# Nanobody variants against a Mesorhizobium DUF982 domain-containing protein

Target, the DUF982 domain-containing protein from Mesorhizobium: MKTGVPLKVRMNGDIEEIDSVSEAADFLQRWPLERRGHVYRSALNACSAAIAAQISEADAMKVFTGFARVANILVADGGSTMTPEAKTMQSHMPKQGRQAPK

Starting nanobody, numbered sequentially along the chain: QVQLQESGGGLVQAGGSLRLSCTTSGFTSSIMVLSWFRQAPGEEREFVGAIPVKSGITDYADSVKGRFTISRDNAKNTFYLQMNSLKTEDTAVYYCAAWTADNTHEYGFYDYWGQGTQVTVSS

Structure prediction before any mutation:
């Protein structure tokens, strides 16, 4: 019944802790309509599928975390802003058959 | 090595049909969502549709709803894009893209992309 470390996200300057798929789905229902693209829909579908017991809560929370990262709303533990080095403009190139680590 | 490989592109007359395949290999982390994108010359890459692997509840761009269908074979290593009632506006390079459960990726939602397959719809 324990979820791992709660996910911290920012909405309108406030930090929210997301500790379950139900909380993630509630967050998504408050997301601005003009920002509801396909990544948003993937996260909502994953949370809904987990509520319906079609996939695990852990898997759905991974998809929600991916949405939160793309939306640039993830917050580091302790309230610090996430550093942006993972989102450099040079790094927007998609991966193509990336070599597997040995 | 991790690969997505598109195939099935070609020349087709308007009103016709074409089925694209996306074959996956070498993945060590589960594919959570597989999506199709397209890009016409001089245009930005456009979302076409997505299939979340476990739920199977597909999502489509408005421009292709009712004409395109994403499906998956029983062997779970190939995904399809069935394109019906094709229009000249559907002419583009089509890419498949995968989001995996590995959250070490930092370059957007989809962490793997194929090389693309050309679809040309003639009037």
């Amino acid at each position: 019944m324990k979820t791992g470390v709660p996910l911290k996200v920012r909405m309108n300057g406030d930090i929210e802790e997301i500790d379950s798929v139900s909380e993630a789905a509630d967050f998504l229902q408050r997301w601005p309509l003009e920002r509801r693209g396909h990544v948003y829909r993937s996260a909502l579908n994953a949370c809904s599928a987990a509520i319906a017991a079609q996939i695990s809560e852990a898997d759905a929370m991974k998809v929600f975390t991916g949405f939160a990262r793309v939306a640039n709303i993830l917050v580091a533990d302790g309230g610090s802003t996430m550093t942006p080095e993972a989102k450099t403009m040079q790094s927007h190139m998609p991966k193509q058959g990336r070599q597997a680590p040995k | 090595q991790v690969q997505l490989q598109e195939s099935g592109g070609g020349l087709v007359q308007a009103g016709g049909s074409l089925r694209l395949s996306c074959t996956t290999s070498g993945f060590t982390s589960s594919i959570m969502v597989l999506s199709w994108f397209r890009q016409a010359p001089g245009e930005e890459r456009e979302f076409v549709g997505a299939i979340p692997v476990k739920s199977g509840i597909t999502d489509y761009a408005d421009s292709v709803k009712g004409r395109f269908t994403i499906s998956r074979d029983n062997a779970k290593n190939t995904f399809y894009l069935q394109m019906n009632s094709l229009k000249t506006e559907d002419t583009a390079v089509y890419y498949c893209a995968a989001w995996t459960a590995d959250n070490t990726h930092e370059y957007g939602f989809y962490d793997y992309w194929g090389q693309g397959t050309q679809v040309t719809v003639s009037s």

All structures here were predicted, and every binding outcome was computed from them rather than measured.

## 1. Tyr107Ser

Tyr107Ser, in CDR3, left predicted binding about the same. The tyrosine had only grazed target Met93, and serine kept no steady contact in a shifted pose, suggesting that the ring contributed little. The starting design remained the template, the best design so far.

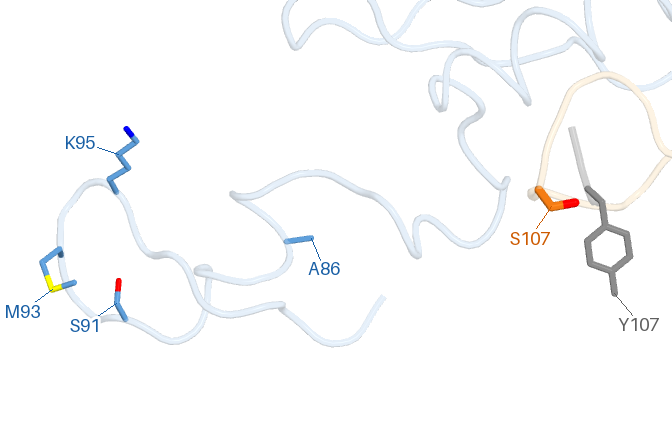
Tyr107Ser, with the old side chain gray, the new one orange, and target Ala86, Ser91, Met93 and Lys95 blue. These views use one predicted model apiece and draw its polar contacts as dashes; some don't hold up in repeat predictions, and the text doesn't count them.

## 2. Glu106Phe

Glu106Phe, also in CDR3, made no appreciable difference in silico and was not kept. Glutamate had brushed target Ala86 and Lys87; after a shift in pose, phenylalanine brushed target Arg69 and Thr83. A hydrophobic ring generally pays off when buried, and this one made only glancing contact.

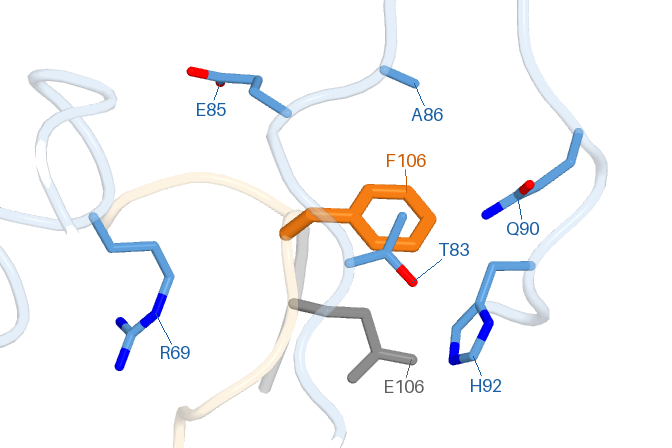
Glu106Phe with nearby target residues, including Arg69, Thr83 and Ala86.

## 3. Tyr107Phe

The Tyr107Phe candidate was predicted to bind about as tightly as the template. With the hydroxyl gone, the pose shifted and the ring left its faint contact with target Met93 to lie against target Arg98. This added packing brought no evident benefit, so Tyr107 stayed.

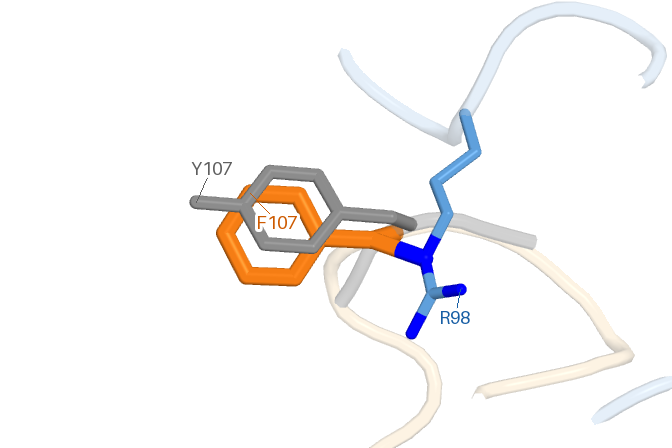
Tyr107Phe beside target Arg98, with the old binder laid onto the new pose.

## 4. Ser55Ala

Ser55Ala, in CDR2, produced a large predicted gain. Serine had hardly reached Gln54 in a target loop, whereas alanine packed against it. The pose adjusted, and binder Ile57 gained a backbone hydrogen bond to target Asn45. A methyl group is easier to strip of water than a hydroxyl, which may have let CDR2 settle closer. This candidate became the template.

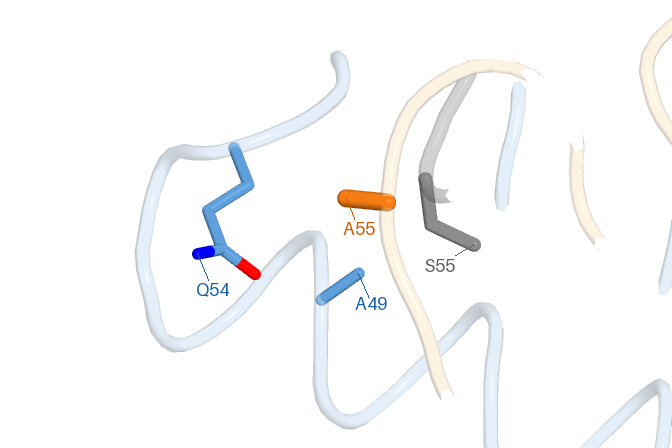
Ser55Ala with target Ala49 and Gln54.

## 5. Ala55Arg + Asp59Pro

With Ala55Arg + Asp59Pro, both in CDR2, the nanobody was predicted to bind far more weakly. It adopted a different pose, where Arg55 gave up target Gln54 for a salt bridge with target Asp26, close to the like charge of Arg30. Binder Asp59 had packed and formed a salt bridge with target Arg41; the uncharged proline rested on target Ile51 instead. Either replacement could have been responsible, and neither was kept.

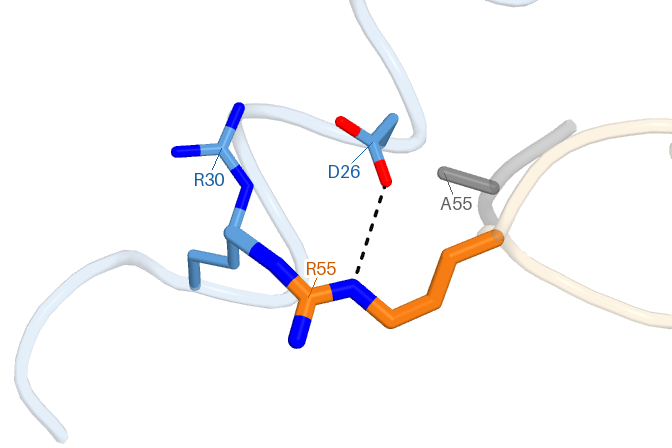
Ala55Arg with target Asp26 and Arg30, the old binder laid onto the new pose.

## 6. Gly108Asp

Gly108Asp, in CDR3, was expected neither to help nor to hurt. Like glycine, aspartate only skimmed target Val70, and its approach to target Arg98 fell short of a salt bridge. Binder Tyr110 gained packing against target His38 as the pose moved, but the template stood.

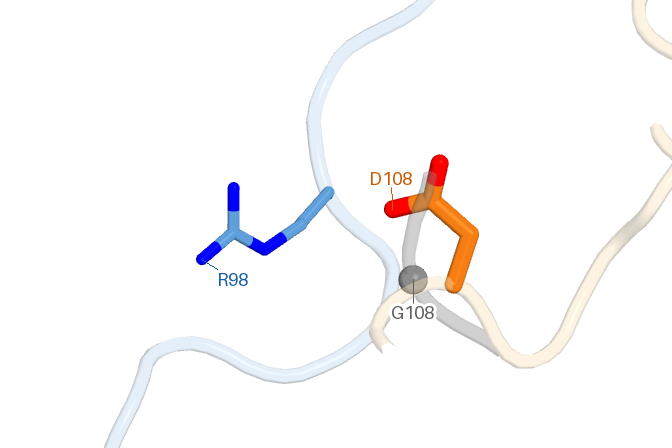
Gly108Asp near target Arg98, with the old binder superimposed on the new pose.

## 7. Ala55Leu

Ala55Leu underperformed the template by a wide margin in silico. Leucine still lay against target Gln54 and also reached Ala49 on a target helix, with a shift in pose. The contacts alone did not explain the loss, though the extra bulk may have kept CDR2 from seating closely. Alanine was retained.

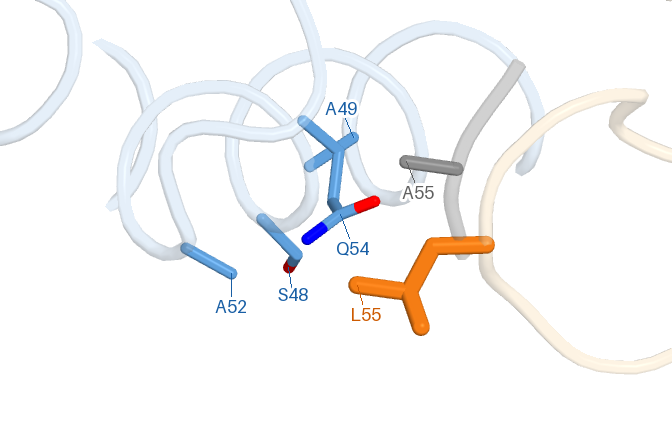
Ala55Leu among target Ser48, Ala49, Ala52 and Gln54.

## 8. Pro52Leu

The candidate with Pro52Leu in CDR2 was predicted to bind more tightly. Proline had scarcely met target Asn45, while leucine packed against both Asn45 and Ala46 on that helix. In the adjusted pose, binder Ile57 traded its backbone hydrogen bond to target Asn45 for packing. The longer nonpolar side chain probably covered the helix surface better, and it joined the template.

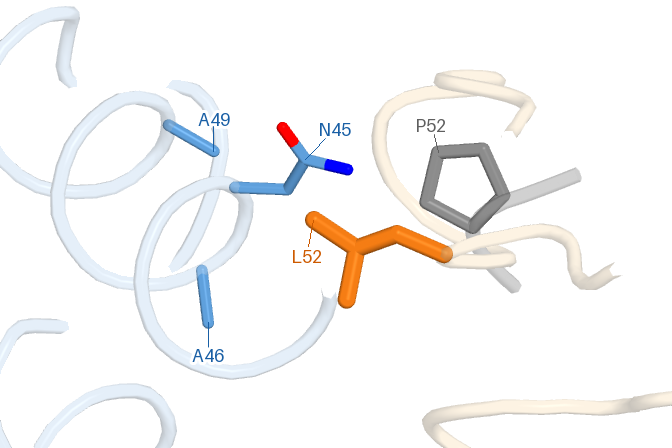
Pro52Leu with target Asn45, Ala46 and Ala49.

## 9. Ala55Met

Ala55Met brought a large predicted loss and was dropped. Methionine, like leucine at this position, added target Ala49 to alanine's contact with Gln54, although here the pose held. That even a flexible, unbranched chain fared poorly suggested limited room at this spot.

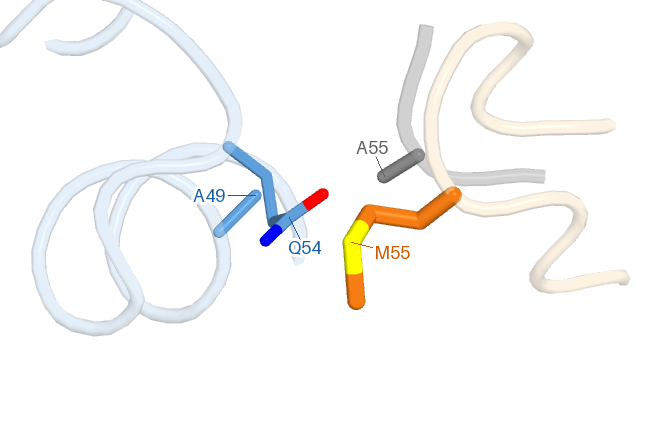
Ala55Met beside target Ala49 and Gln54.

## 10. Ala55Asp

The Ala55Asp candidate was expected to be a much weaker binder. The pose shifted, and aspartate lay against target Ile55 instead of Gln54. Its carboxylate formed no salt bridge, so the cost of shedding water may have gone unrepaid. The template was unchanged.

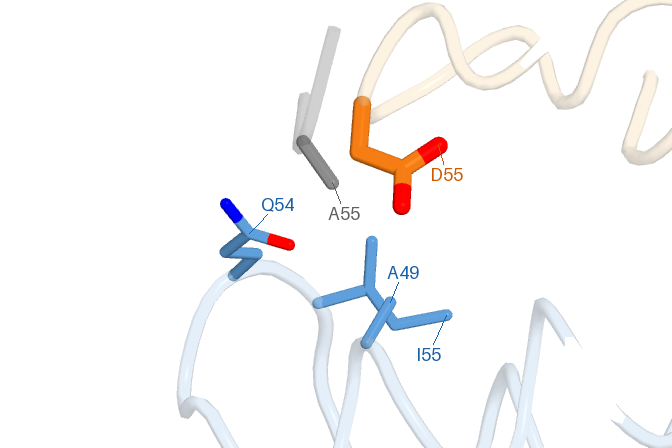
Ala55Asp with target Ala49, Gln54 and Ile55.

## 11. Ala55Tyr

Ala55Tyr was expected to hurt binding and was not kept. Tyrosine left target Gln54 to pack against target Ile55 and Asp59, hydrogen bonding to that aspartate and to Ser56, including its backbone. As the pose moved, binder Met32 gained target Lys62, binder Leu52 gained target Ile55, and binder Tyr60 made a backbone hydrogen bond to target Arg41. However, binder Ile57 and Asp59 lost their packing on target Asn45 and Arg41, respectively. The ring's new partners may have partly offset its bulk, which would fit a milder loss than with leucine or methionine.

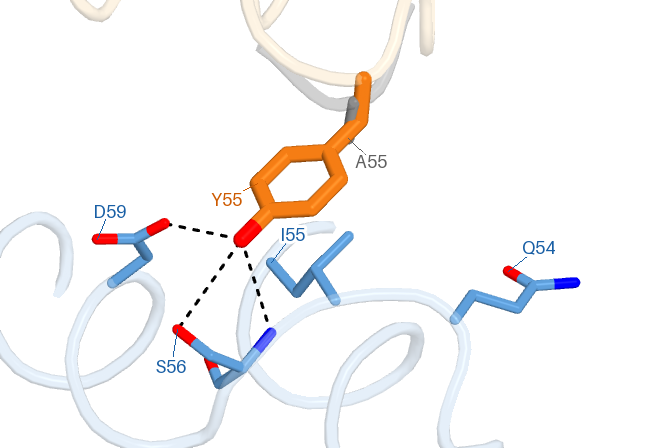
Ala55Tyr with target Gln54, Ile55, Ser56 and Asp59, the old binder laid onto the new pose.

## 12. Leu52Ile

Leu52Ile performed on a par with the template in silico. Isoleucine kept target Asn45 but exchanged Ala46 for Ser42, and binder Ile57 reached target Ala49 in the shifted pose. This helix face apparently accepted either isomer, and Leu52 stayed.

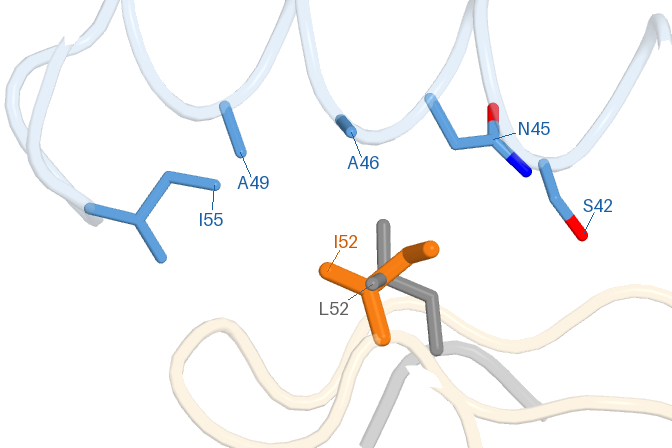
Leu52Ile with target Ser42, Asn45, Ala46, Ala49 and Ile55.

## 13. Leu52Val + Ala55Val

Together, Leu52Val + Ala55Val gave a large predicted loss. The shorter Val52 held target Asn45 but lost Ala46, while Val55 met target Ala49 as well as Gln54. The pose shifted, and binder Lys54 lost its salt bridge with target Asp59. Crowding at position 55 would fit earlier candidates, but neither replacement was tested alone. Both were discarded.

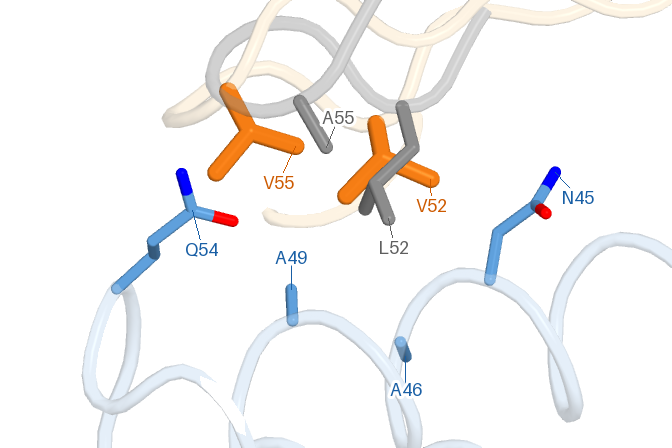
Leu52Val + Ala55Val with target Asn45, Ala46, Ala49 and Gln54.

## 14. His105Asp

Predicted binding was essentially unchanged by His105Asp, in CDR3. Aspartate preserved histidine's packing against target Arg69 but lost the backbone hydrogen bond, and it formed no salt bridge despite the complementary charge. Binder Trp113 came to rest on target Pro94 as the pose moved, perhaps compensating. His105 remained.

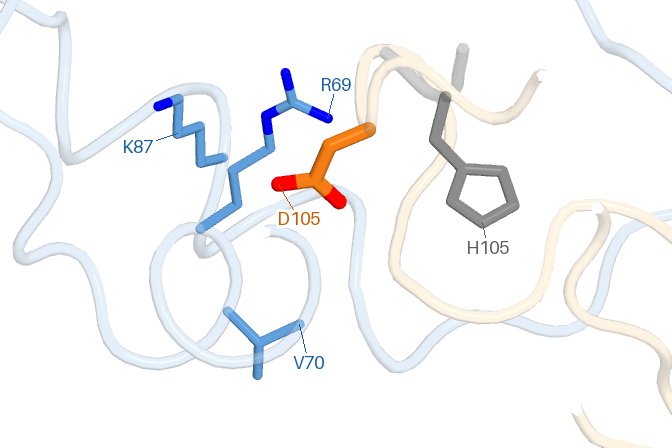
His105Asp with target Arg69, Val70 and Lys87.

## 15. Trp99Phe + Gly108Asp

The CDR3 pair Trp99Phe + Gly108Asp was expected to make a far stronger binder. The smaller Phe99 kept tryptophan's contacts with target Lys62 and Val63 and added Gly66. Position 108, formerly just brushing target Val70, now made a backbone hydrogen bond to target Arg69. That arginine also gained a hydrogen bond with binder Asn103 and a backbone one with Glu106, while binder Met32 moved from target Asp59 to Lys62.

The shifted pose may have seated CDR3 more snugly along the helix. Gly108Asp alone had been neutral on an earlier template, but Trp99Phe was never isolated, so the gain could be assigned only to the pair. Both entered the template.

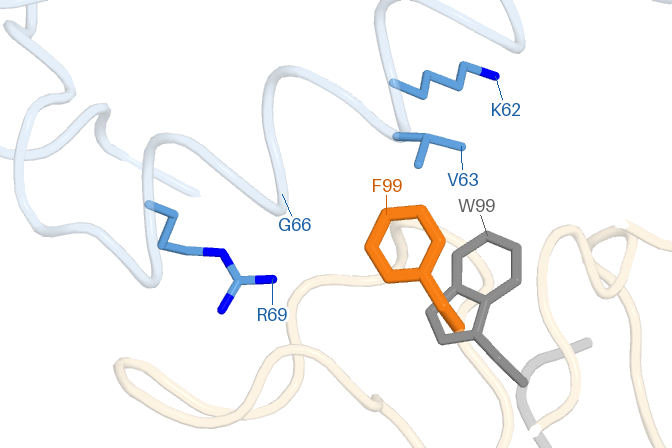
Trp99Phe with target Lys62, Val63, Gly66 and Arg69.

## 16. Asn103Tyr

Asn103Tyr, in CDR3, yielded neither a predicted gain nor a loss. Tyrosine packed against target Thr65 and Arg69, replacing asparagine's hydrogen bond to Arg69 with one to the backbone of target Lys62. The pose shifted, and binder Glu106 and Asp108 lost their backbone hydrogen bonds to the arginine. These changes seemed to cancel, and Asn103 stayed.

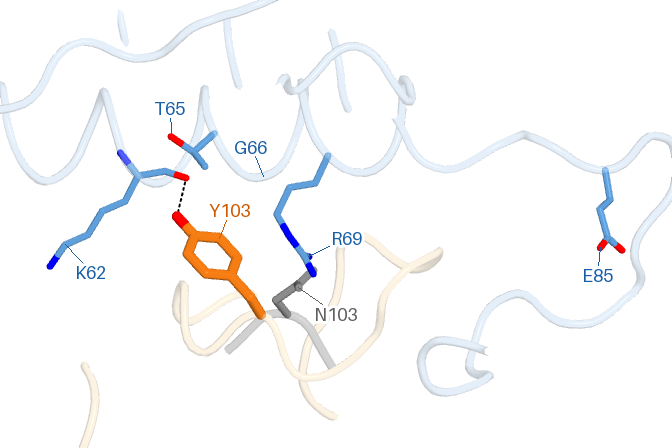
Asn103Tyr with target Lys62, Thr65, Gly66, Arg69 and Glu85.

## 17. Phe109Val

The candidate carrying Phe109Val in CDR3 was predicted to bind more weakly and was set aside. Phenylalanine had spanned target Val39, Val63, Gly66 and Val70; valine no longer reached Val63. In the shifted pose, binder Met32 returned from target Lys62 to Asp59. At target Arg69, binder Asp108 lost its backbone hydrogen bond and Asn103 switched to a backbone one. Valine was probably too small to cover this hydrophobic patch.

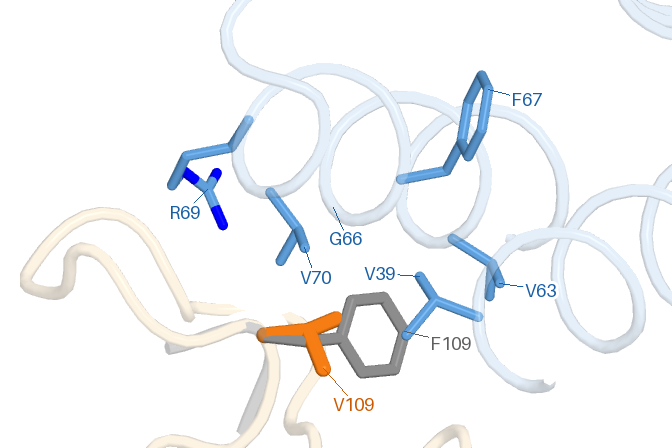
Phe109Val with target Val39, Val63, Gly66, Phe67, Arg69 and Val70.

## The final design and what the predictions favor

Candidate 15 was the best overall. Carrying Pro52Leu + Ser55Ala + Trp99Phe + Gly108Asp, it was predicted to bind far more tightly than the start, with a confidently modelled interface.

Final sequence: QVQLQESGGGLVQAGGSLRLSCTTSGFTSSIMVLSWFRQAPGEEREFVGAILVKAGITDYADSVKGRFTISRDNAKNTFYLQMNSLKTEDTAVYYCAAFTADNTHEYDFYDYWGQGTQVTVSS

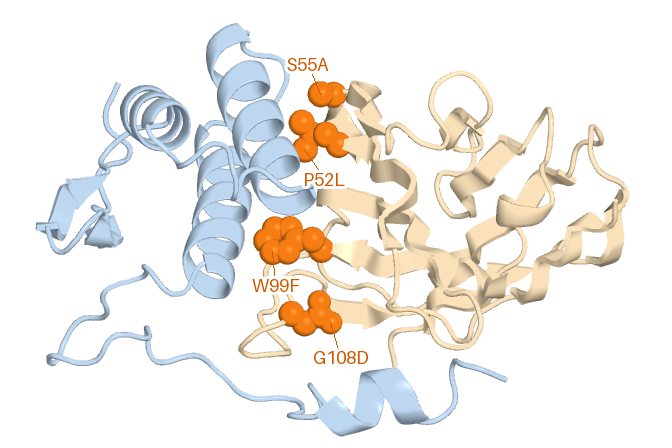
The final complex, with the target pale blue, the binder pale orange, and side chains that differ from the start as orange spheres.

In CDR3, the predictions favor aromatic packing on the target's helices: Phe109 across target Val39, Val63, Gly66 and Val70, and Phe99, in combination with Asp108, against target Lys62, Val63 and Gly66. Binder Asn103, His105, Glu106 and Asp108 hold target Arg69, largely through backbone hydrogen bonds. The single replacements tried at 103 and 105 to 108 made little difference.

Elsewhere, binder Phe37, Phe47 and Tyr110 surround target His38, and salt bridges join binder Asp59 to target Arg41 and binder Lys54 to target Asp59, though none of these was probed alone. In CDR2, the predictions favor leucine or isoleucine at 52 against target Asn45, and a small, nonpolar alanine at 55 against target Gln54. They argue against bulk, charge or a hydroxyl at 55, and against shrinking Phe109.